# A nanobody against the copper chaperone CopZ

The site on CopZ, a copper chaperone from an unclassified Desulfotomaculum, is largely an exposed β-sheet bordered by helices. Hydrophobic side chains lie among polar and charged ones, so a binder has to cover the greasy patches while replacing the hydrogen bonds that their neighbours would otherwise make with water.

Target sequence: MAGQQTISLKVSGMSSMHCRAAVQDALTGIAGVKFAEVNLDQGKATVVFDPEVATVDKMREAIKQSGFEVV

Starting nanobody: QVQLVESGGSLVQPGGSLRLSCAASGRITSDYILGWFRQAPGKEREFVAAISLGTGRINYADSAKGRFTLSRDNTKNTVYLQMNSLKPDDTAVYYCAAIDQDGDYVDGDPNIYWGQGTQVTVSS

The two are predicted to dock like this:
């Protein structure tokens, strides 16, 4: 087993608590994501995930589908 | 620099309770996530629980929900993990972690500070 990993994703366009919740819900909805925390002030999403199940590309796609950019 | 010191690990019987403490020192800002990971013998390190210092939001791994409670004492820069209904599967070294959400403009591994770990053993 590869173990859980942590990554930070830079997300632009987040301006409110509704934006934070949308991104966090999109990320936690991905199989293999264990934790997602968005920092609105820095435009960051910190994600703990199982790399055997979830990929960073799926995370980027979920954020884009929520209407935001991954820088 | 951030340094983290865990304490409270012990040998307990199944069904017992323990409270782990993580004392943080150095520069801790609201951009940090403080939390607990654990590593059982022969297994990879896994997430247990974490709190965002900026939002106060707490998240638990599925294995911890309903049994473990994370709390924070802002006056002491200390986070606690109350572990109830302990099972042999909870046997592990528990590590405190501080995840710095600050960083550059590109995706990357965040800067993570780790404690030395505290041993929890649940054995009949």
């Amino acid at each position: 087993m590869a173990g859980q990993q942590t990554i930070s994703l830079k997300v632009s366009g987040m301006s409110s608590m509704h934006c934070r919740a949308a991104v966090q819900d999109a990320l936690t909805g991905i199989a293999g994501v264990k934790f997602a925390e968005v920092n609105l002030d820095q435009g960051k999403a910190t994600v703990v995930f199982d790399p055997e199940v979830a990929t960073v590309d799926k995370m980027r796609e979920a954020i884009k589908q929520s209407g935001f950019e991954v820088v | 620099q951030v340094q983290l010191v865990e304490s409270g690990g012990s040998l307990v019987q199944p069904g017992g309770s323990l409270r782990l403490s993580c004392a943080a020192s150095g520069r801790i800002t609201s951009d940090y996530i403080l939390g607990w990971f654990r590593q059982a013998p022969g297994k990879e390190r896994e997430f247990v629980a974490a709190i965002s210092l900026g939002t106060g939001r707490i998240n638990y791994a599925d294995s911890a929900k309903g049994r473990f409670t994370l709390s924070r004492d802002n006056t002491k820069n200390t986070v606690y993990l109350q572990m109830n209904s302990l099972k042999p599967d909870d046997t592990a070294v528990y590590y405190c972690a501080a995840i710095d959400q600050d960083g550059d403009y590109v995706d990357g591994d965040p800067n993570i500070y780790w404690g030395q770990g505290t041993q929890v053993t649940v054995s009949s």

All structures and binding outcomes here come from prediction rather than measurement. Residues are numbered sequentially along each chain, without an antibody numbering scheme. Each mutant is built on, and compared with, the baseline: the best design up to that point.

## The sheet face and target Glu37

The first mutant combines Ile33 to Leu in CDR1 with Asp102 to Glu in CDR3, and predicted affinity rises. Leu33 covers the same target residues as isoleucine: Phe35, Glu37 and Thr46. Glu102 stays against target Gln42 but trades the hydrogen bond to it for one from its own backbone to target Lys44. Elsewhere, binder Asn59 takes over from Thr55 in hydrogen bonding to Glu37. Neither replacement can be credited separately, and both enter the baseline.

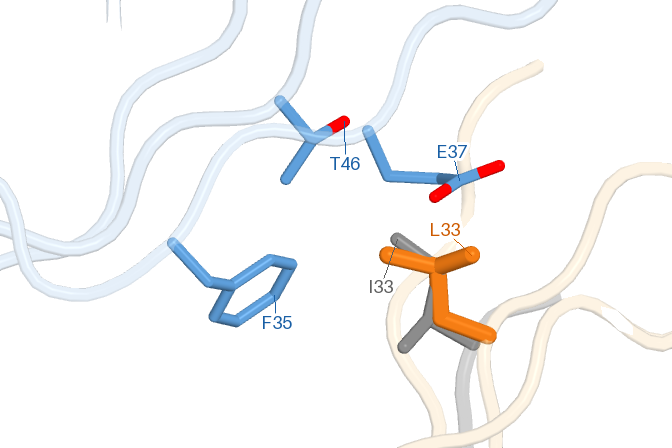
Ile33 to Leu beside target Phe35, Glu37 and Thr46, with the old side chain gray, the new one orange and target residues blue. Here and below, any dashes link polar atoms that lie close in one sampled model; the text goes by what most predictions agree on, which may be fewer bonds.

Thr55 to Ser together with Arg57 to Asp, both in CDR2, is predicted to be severely damaging. No reliable binding arrangement emerges. In the baseline, Thr55 only grazes target Glu37, whereas Arg57 forms a salt bridge with it, making the charge reversal the likelier cause.

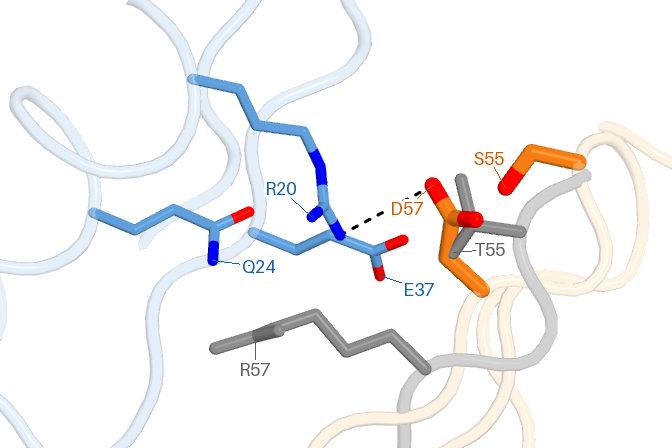
Arg57 to Asp and Thr55 to Ser, with target Arg20, Gln24 and Glu37.

Arg57 to Asp alone also gives a large predicted loss, again without a dependable model of the complex. Aspartate might seem a better neighbour for target Arg20, but it removes the salt bridge and would put a negative charge beside Glu37. Pairing with Glu37 appears to matter more than avoiding Arg20.

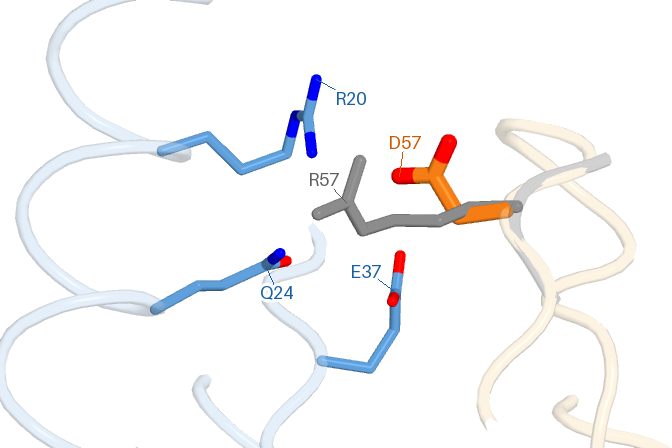
Arg57 to Asp laid onto the earlier design's pose, with target Arg20, Gln24 and Glu37.

## The N-terminal strand and the polar rim

With Pro110 to Val in CDR3, the nanobody is expected to be a much weaker binder. The proline rests against target Thr6 and Ile7, and the mutant cannot be placed with confidence. Valine is similarly small and nonpolar, so the contacts do not explain the size of the loss.

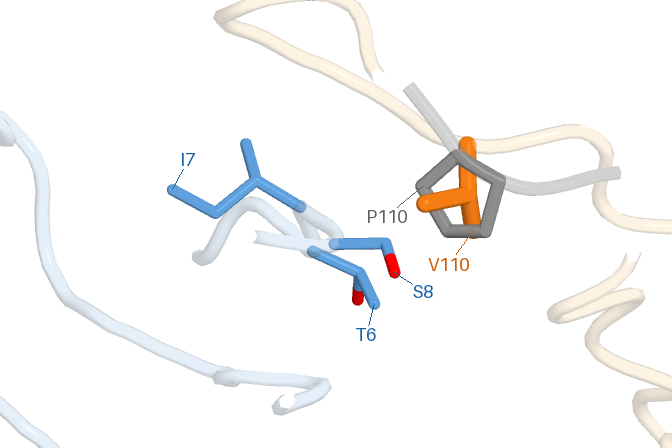
Pro110 to Val, with target Thr6, Ile7 and Ser8.

Pairing Asp31 to Arg in CDR1 with Gly103 to Ala in CDR3 is predicted to destabilize the complex greatly, leaving its geometry uncertain. Asp31 hydrogen bonds to target Asn39 and Gln42, and the Gly103 backbone to target Lys44. Arginine could relieve repulsion from nearby target Asp41, but its side chain cannot accept hydrogen bonds as aspartate does. Alanine may restrict the loop. Either could be responsible.

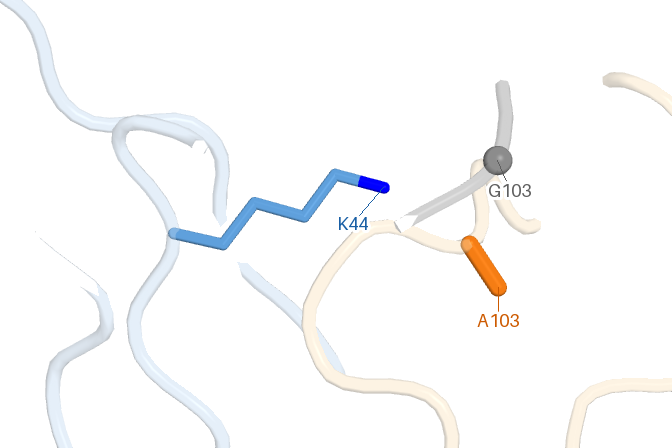
Gly103 to Ala laid onto the earlier design's pose, with target Lys44.

When Gly54 to Arg in CDR2 accompanies Pro110 to Val, predicted affinity falls sharply. There is no trustworthy docked structure. Gly54 has no lasting target contact to lose, and the valine, already unfavourable alone, is enough to account for the result.

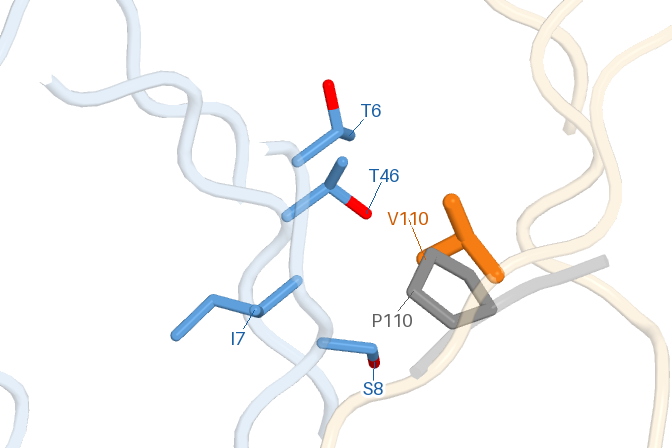
Pro110 to Val, with target Thr6, Ile7, Ser8 and Thr46.

Gly54 to Arg by itself is predicted to be tolerated, with essentially no change. The arginine reaches target Asp41 and forms a salt bridge. An exposed ion pair may only just repay the cost of shedding water and ordering a long side chain. The baseline keeps glycine.

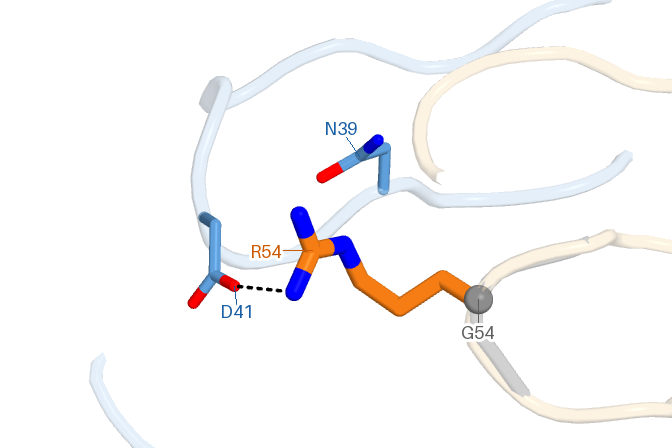
Gly54 to Arg, with target Asn39 and Asp41.

## CDR2 and CDR3 along the sheet

Asn59 to Arg in CDR2 brings a predicted loss. Both side chains lie against target Phe35, but arginine gives up the hydrogen bond to Glu37 and brings positive charge near target Arg20. A short, neutral amide seems better suited to this spot, which already has binder Arg57 nearby.

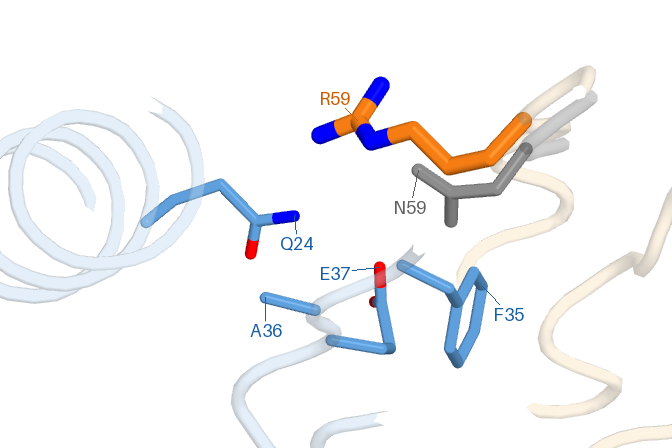
Asn59 to Arg, with target Gln24, Phe35, Ala36 and Glu37.

Asp109 to Glu in CDR3 leaves predicted affinity about level and is not kept. Either acid merely brushes target Thr6, so the extra methylene has little to engage.

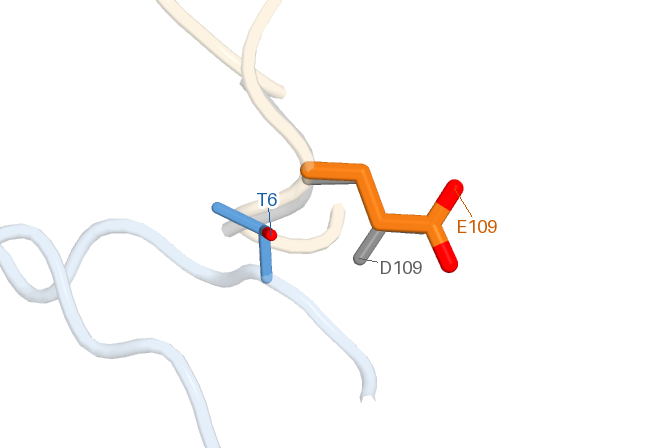
Asp109 to Glu, with target Thr6.

The combination of Asn59 to Leu and Gly103 to Ile is predicted to be highly damaging, and its binding mode is unresolved. Leucine could suit target Phe35 but cannot hydrogen bond to Glu37. Branched isoleucine may distort the backbone that meets target Lys44. Their effects cannot be separated.

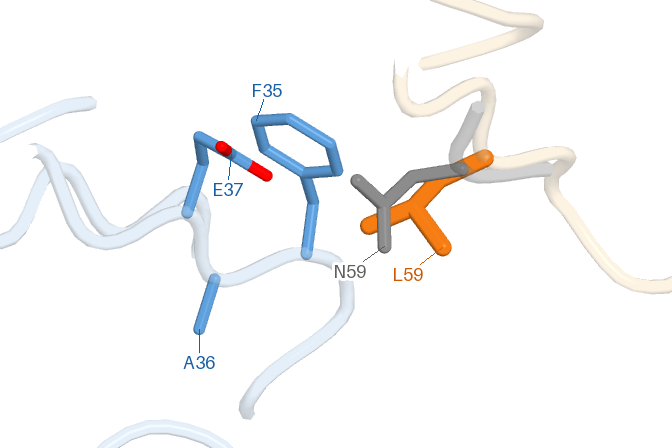
Asn59 to Leu, with target Phe35, Ala36 and Glu37.

Gly54 to Arg plus Thr55 to Ser is expected to make a far weaker binder, with no convincing placement on CopZ. Since Arg54 alone is neutral, suspicion falls on the serine or on the pairing. Threonine's faint contact with target Glu37 does not explain this, although its methyl group might help shape the loop.

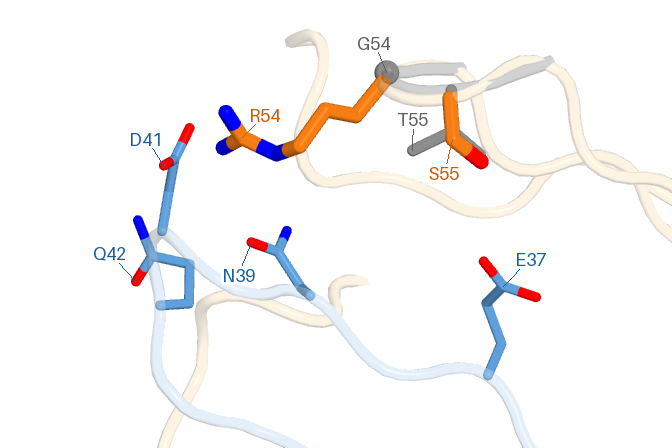
Gly54 to Arg and Thr55 to Ser laid onto the earlier design's pose, with target Glu37, Asn39, Asp41 and Gln42.

For Gly103 to Tyr with Tyr105 to Lys, both in CDR3, the predicted loss is large. The model settles on no clear complex. Tyr105 lightly touches target Lys10 and Lys44, which could repel a lysine, and a ring at 103 could disturb the backbone bond to Lys44. Every mutant that replaces Gly103 fares badly, but each carries a second replacement.

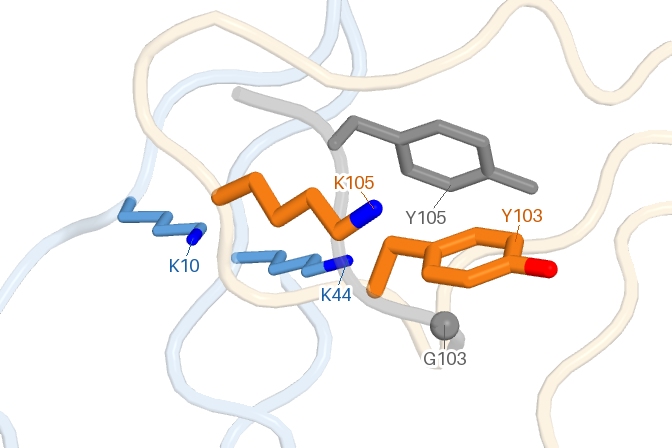
Gly103 to Tyr and Tyr105 to Lys laid onto the earlier design's pose, with target Lys10 and Lys44.

## The helical flank and the adjoining sheet

Thr55 to Tyr in CDR2, made with Gly108 to Arg in CDR3, is predicted to be strongly advantageous. Where threonine hardly reaches the target, tyrosine lies against Met17, Arg20 and Asn39 and hydrogen bonds to the Leu40 backbone. Binder Arg57 adds a hydrogen bond to the backbone of target Ala36. Arg108 retains glycine's backbone pairing with target Ser8, though its charge sits near target Arg60. The contacts suggest that tyrosine contributes more, but this mutant does not separate the two. Both join the baseline.

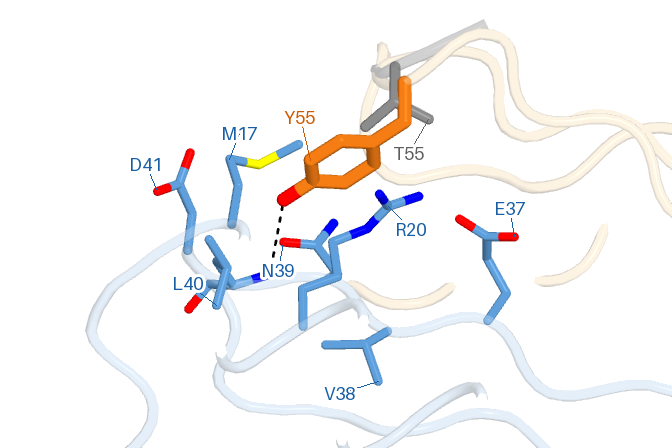
Thr55 to Tyr, with target Met17, Arg20, Asn39, Leu40 and their neighbours.

On this baseline, Gly54 to Arg is predicted to stabilize the complex. It again forms a salt bridge with target Asp41, and binder Ile99 regains a contact with target Thr6. The neighbouring Tyr55 may now steady the loop enough for the ion pair to pay off, which shows why a neutral replacement can be worth revisiting. Arg54 is carried forward.

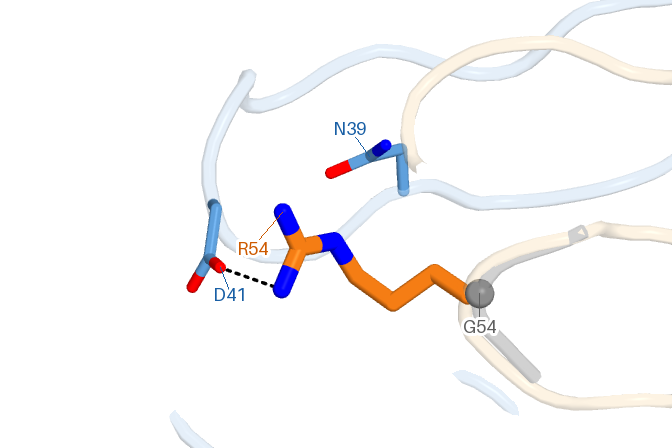
Gly54 to Arg, with target Asn39 and Asp41.

Leu33 to Gly in CDR1 makes predicted affinity fall steeply. No credible bound structure is found. Removing the side chain strips the cover from target Phe35, Glu37 and Thr46, probably leaving a cavity in the middle of the interface.

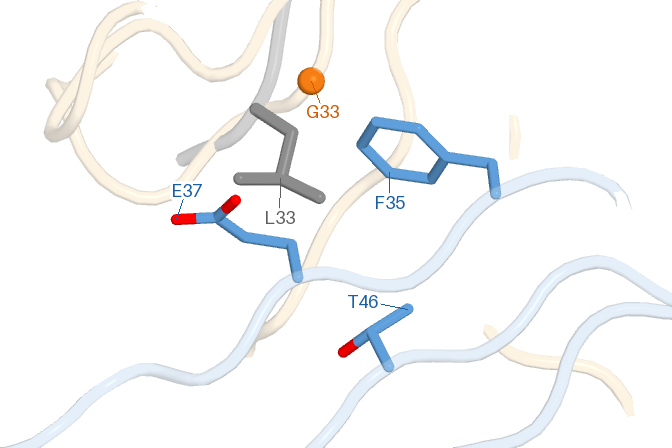
Leu33 to Gly, with target Phe35, Glu37 and Thr46.

Tyr55 to His in CDR2 with Tyr105 to Asp in CDR3 yields a large predicted loss. Histidine only skims the target from Glu37 to Leu40, losing the contacts with Met17 and Arg20 and the hydrogen bond to Leu40. Tyr105, which in this baseline leans on target Ser8 and Lys44, gives way to an aspartate that scarcely reaches Lys44. Binder Arg57 also loses its bond to target Ala36. Both smaller side chains surrender surface, so both may contribute.

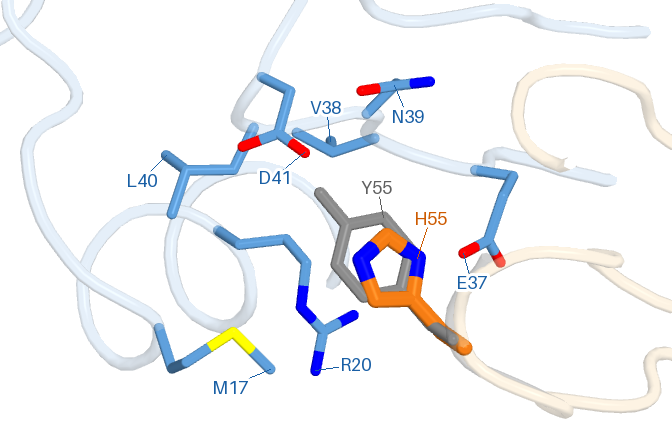
Tyr55 to His, with target Met17, Arg20, Asn39, Leu40 and their neighbours.

Tyr55 to Ile, on its own, is predicted to destabilize the complex severely. The mutant has no well-defined position on the target. Isoleucine is hydrophobic, but it lacks the reach and flat ring that fit against target Met17 and Arg20, and has no hydroxyl to offer Leu40. This supports a specific role for tyrosine.

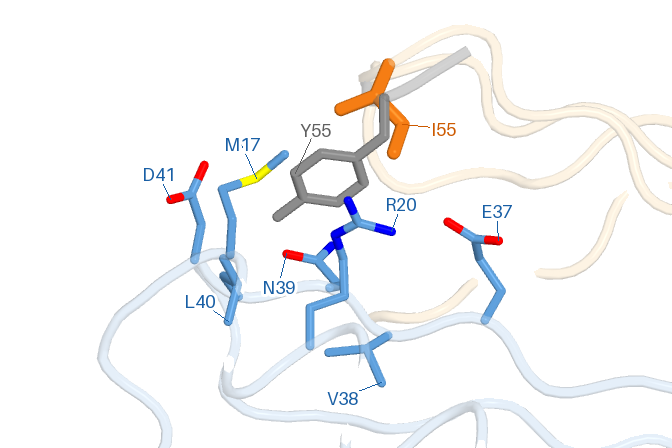
Tyr55 to Ile, with target Met17, Arg20, Asn39, Leu40 and their neighbours.

## Around target Thr46 and Thr6

A mutant carrying Leu33 to Thr in CDR1 and Asp104 to Asn in CDR3 is expected to be a much weaker binder, and its docking is uncertain. Threonine would offer less nonpolar surface to target Phe35 and Thr46, consistent with the glycine result. Asp104 has only a marginal contact with target Lys44, but losing its charge may also matter.

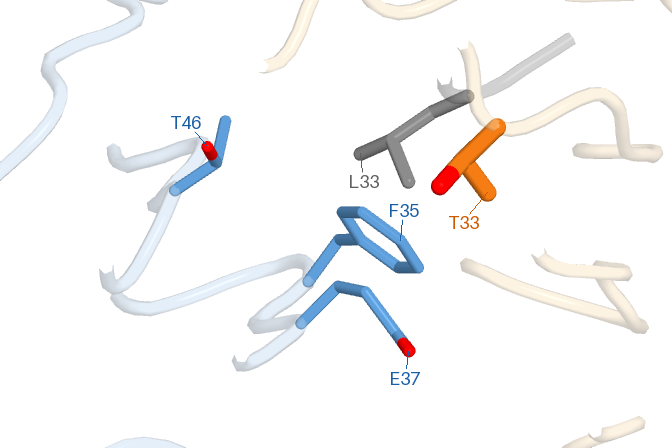
Leu33 to Thr, with target Phe35, Glu37 and Thr46.

Pro110 to Thr in CDR3 is predicted to be tolerated, with no real gain or loss. Threonine makes no persistent contact in place of proline's with target Thr6 and Ile7, and binder Arg108 loses both its pairing with Ser8 and its proximity to Arg60. Meanwhile, framework Arg45 pairs backbones with target Gln4 and framework Phe47 meets target Val48, perhaps compensating. Proline is therefore not indispensable here, and the different baseline may explain the contrast with valine. Pro110 stays.

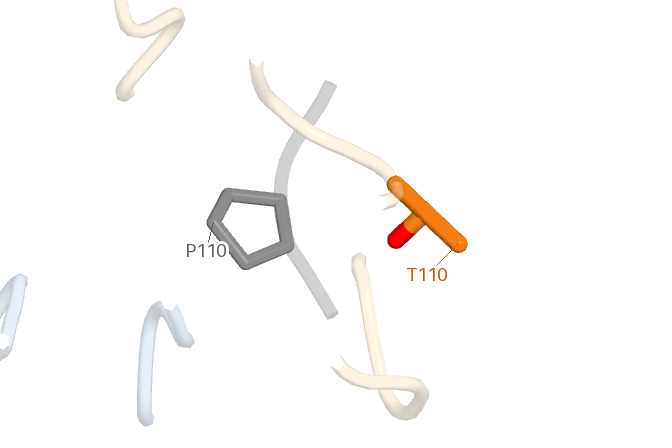
Pro110 to Thr, with the old binder laid onto the new pose and no target residue close enough to draw.

## What CopZ asks of a binder

The best design overall carries Ile33 to Leu, Gly54 to Arg, Thr55 to Tyr, Asp102 to Glu and Gly108 to Arg. It is expected to be a much stronger binder than the starting nanobody, and its interface is modelled with confidence.

Final nanobody: QVQLVESGGSLVQPGGSLRLSCAASGRITSDYLLGWFRQAPGKEREFVAAISLRYGRINYADSAKGRFTLSRDNTKNTVYLQMNSLKPDDTAVYYCAAIDQEGDYVDRDPNIYWGQGTQVTVSS

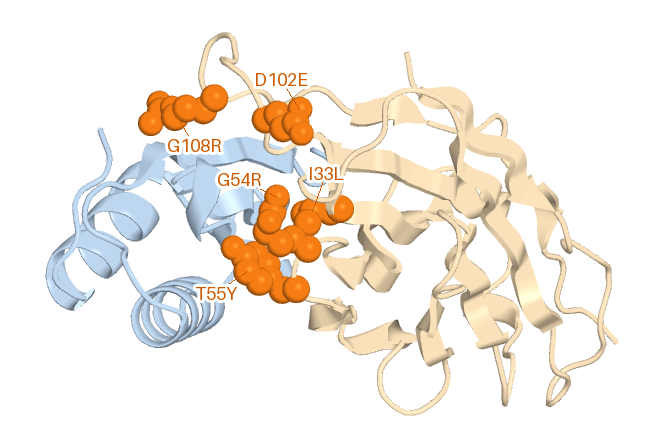
The whole final complex, with the target pale blue, the binder pale orange and side chains that differ from the start as orange spheres.

The predictions favor a substantial aliphatic side chain at binder position 33, covering target Phe35 and Thr46. Target Glu37 is best met by a positive charge at 57 and a neutral hydrogen-bonding partner at 59. On the helical flank, they favor tyrosine at 55, spanning target Met17 and Arg20 and bonding to Leu40. In that setting, arginine at 54 usefully pairs with target Asp41.

Other contacts are supported mainly by the modelled structure. Binder Asp31 hydrogen bonds to target Asn39 and Gln42, and the backbone of binder residues 101 to 103 to target Lys44. The backbone at 108 pairs with target Ser8, while framework Phe37 and Phe47 cover target Val48 and Phe35. Position 109 accepts either acid.

The predictions argue against an acid at 57, arginine at 59, removing the side chain at 33 and exchanging Tyr55 for something smaller. Replacing Gly103 looks risky, although it is never tested alone, and position 110 needs checking in each new background.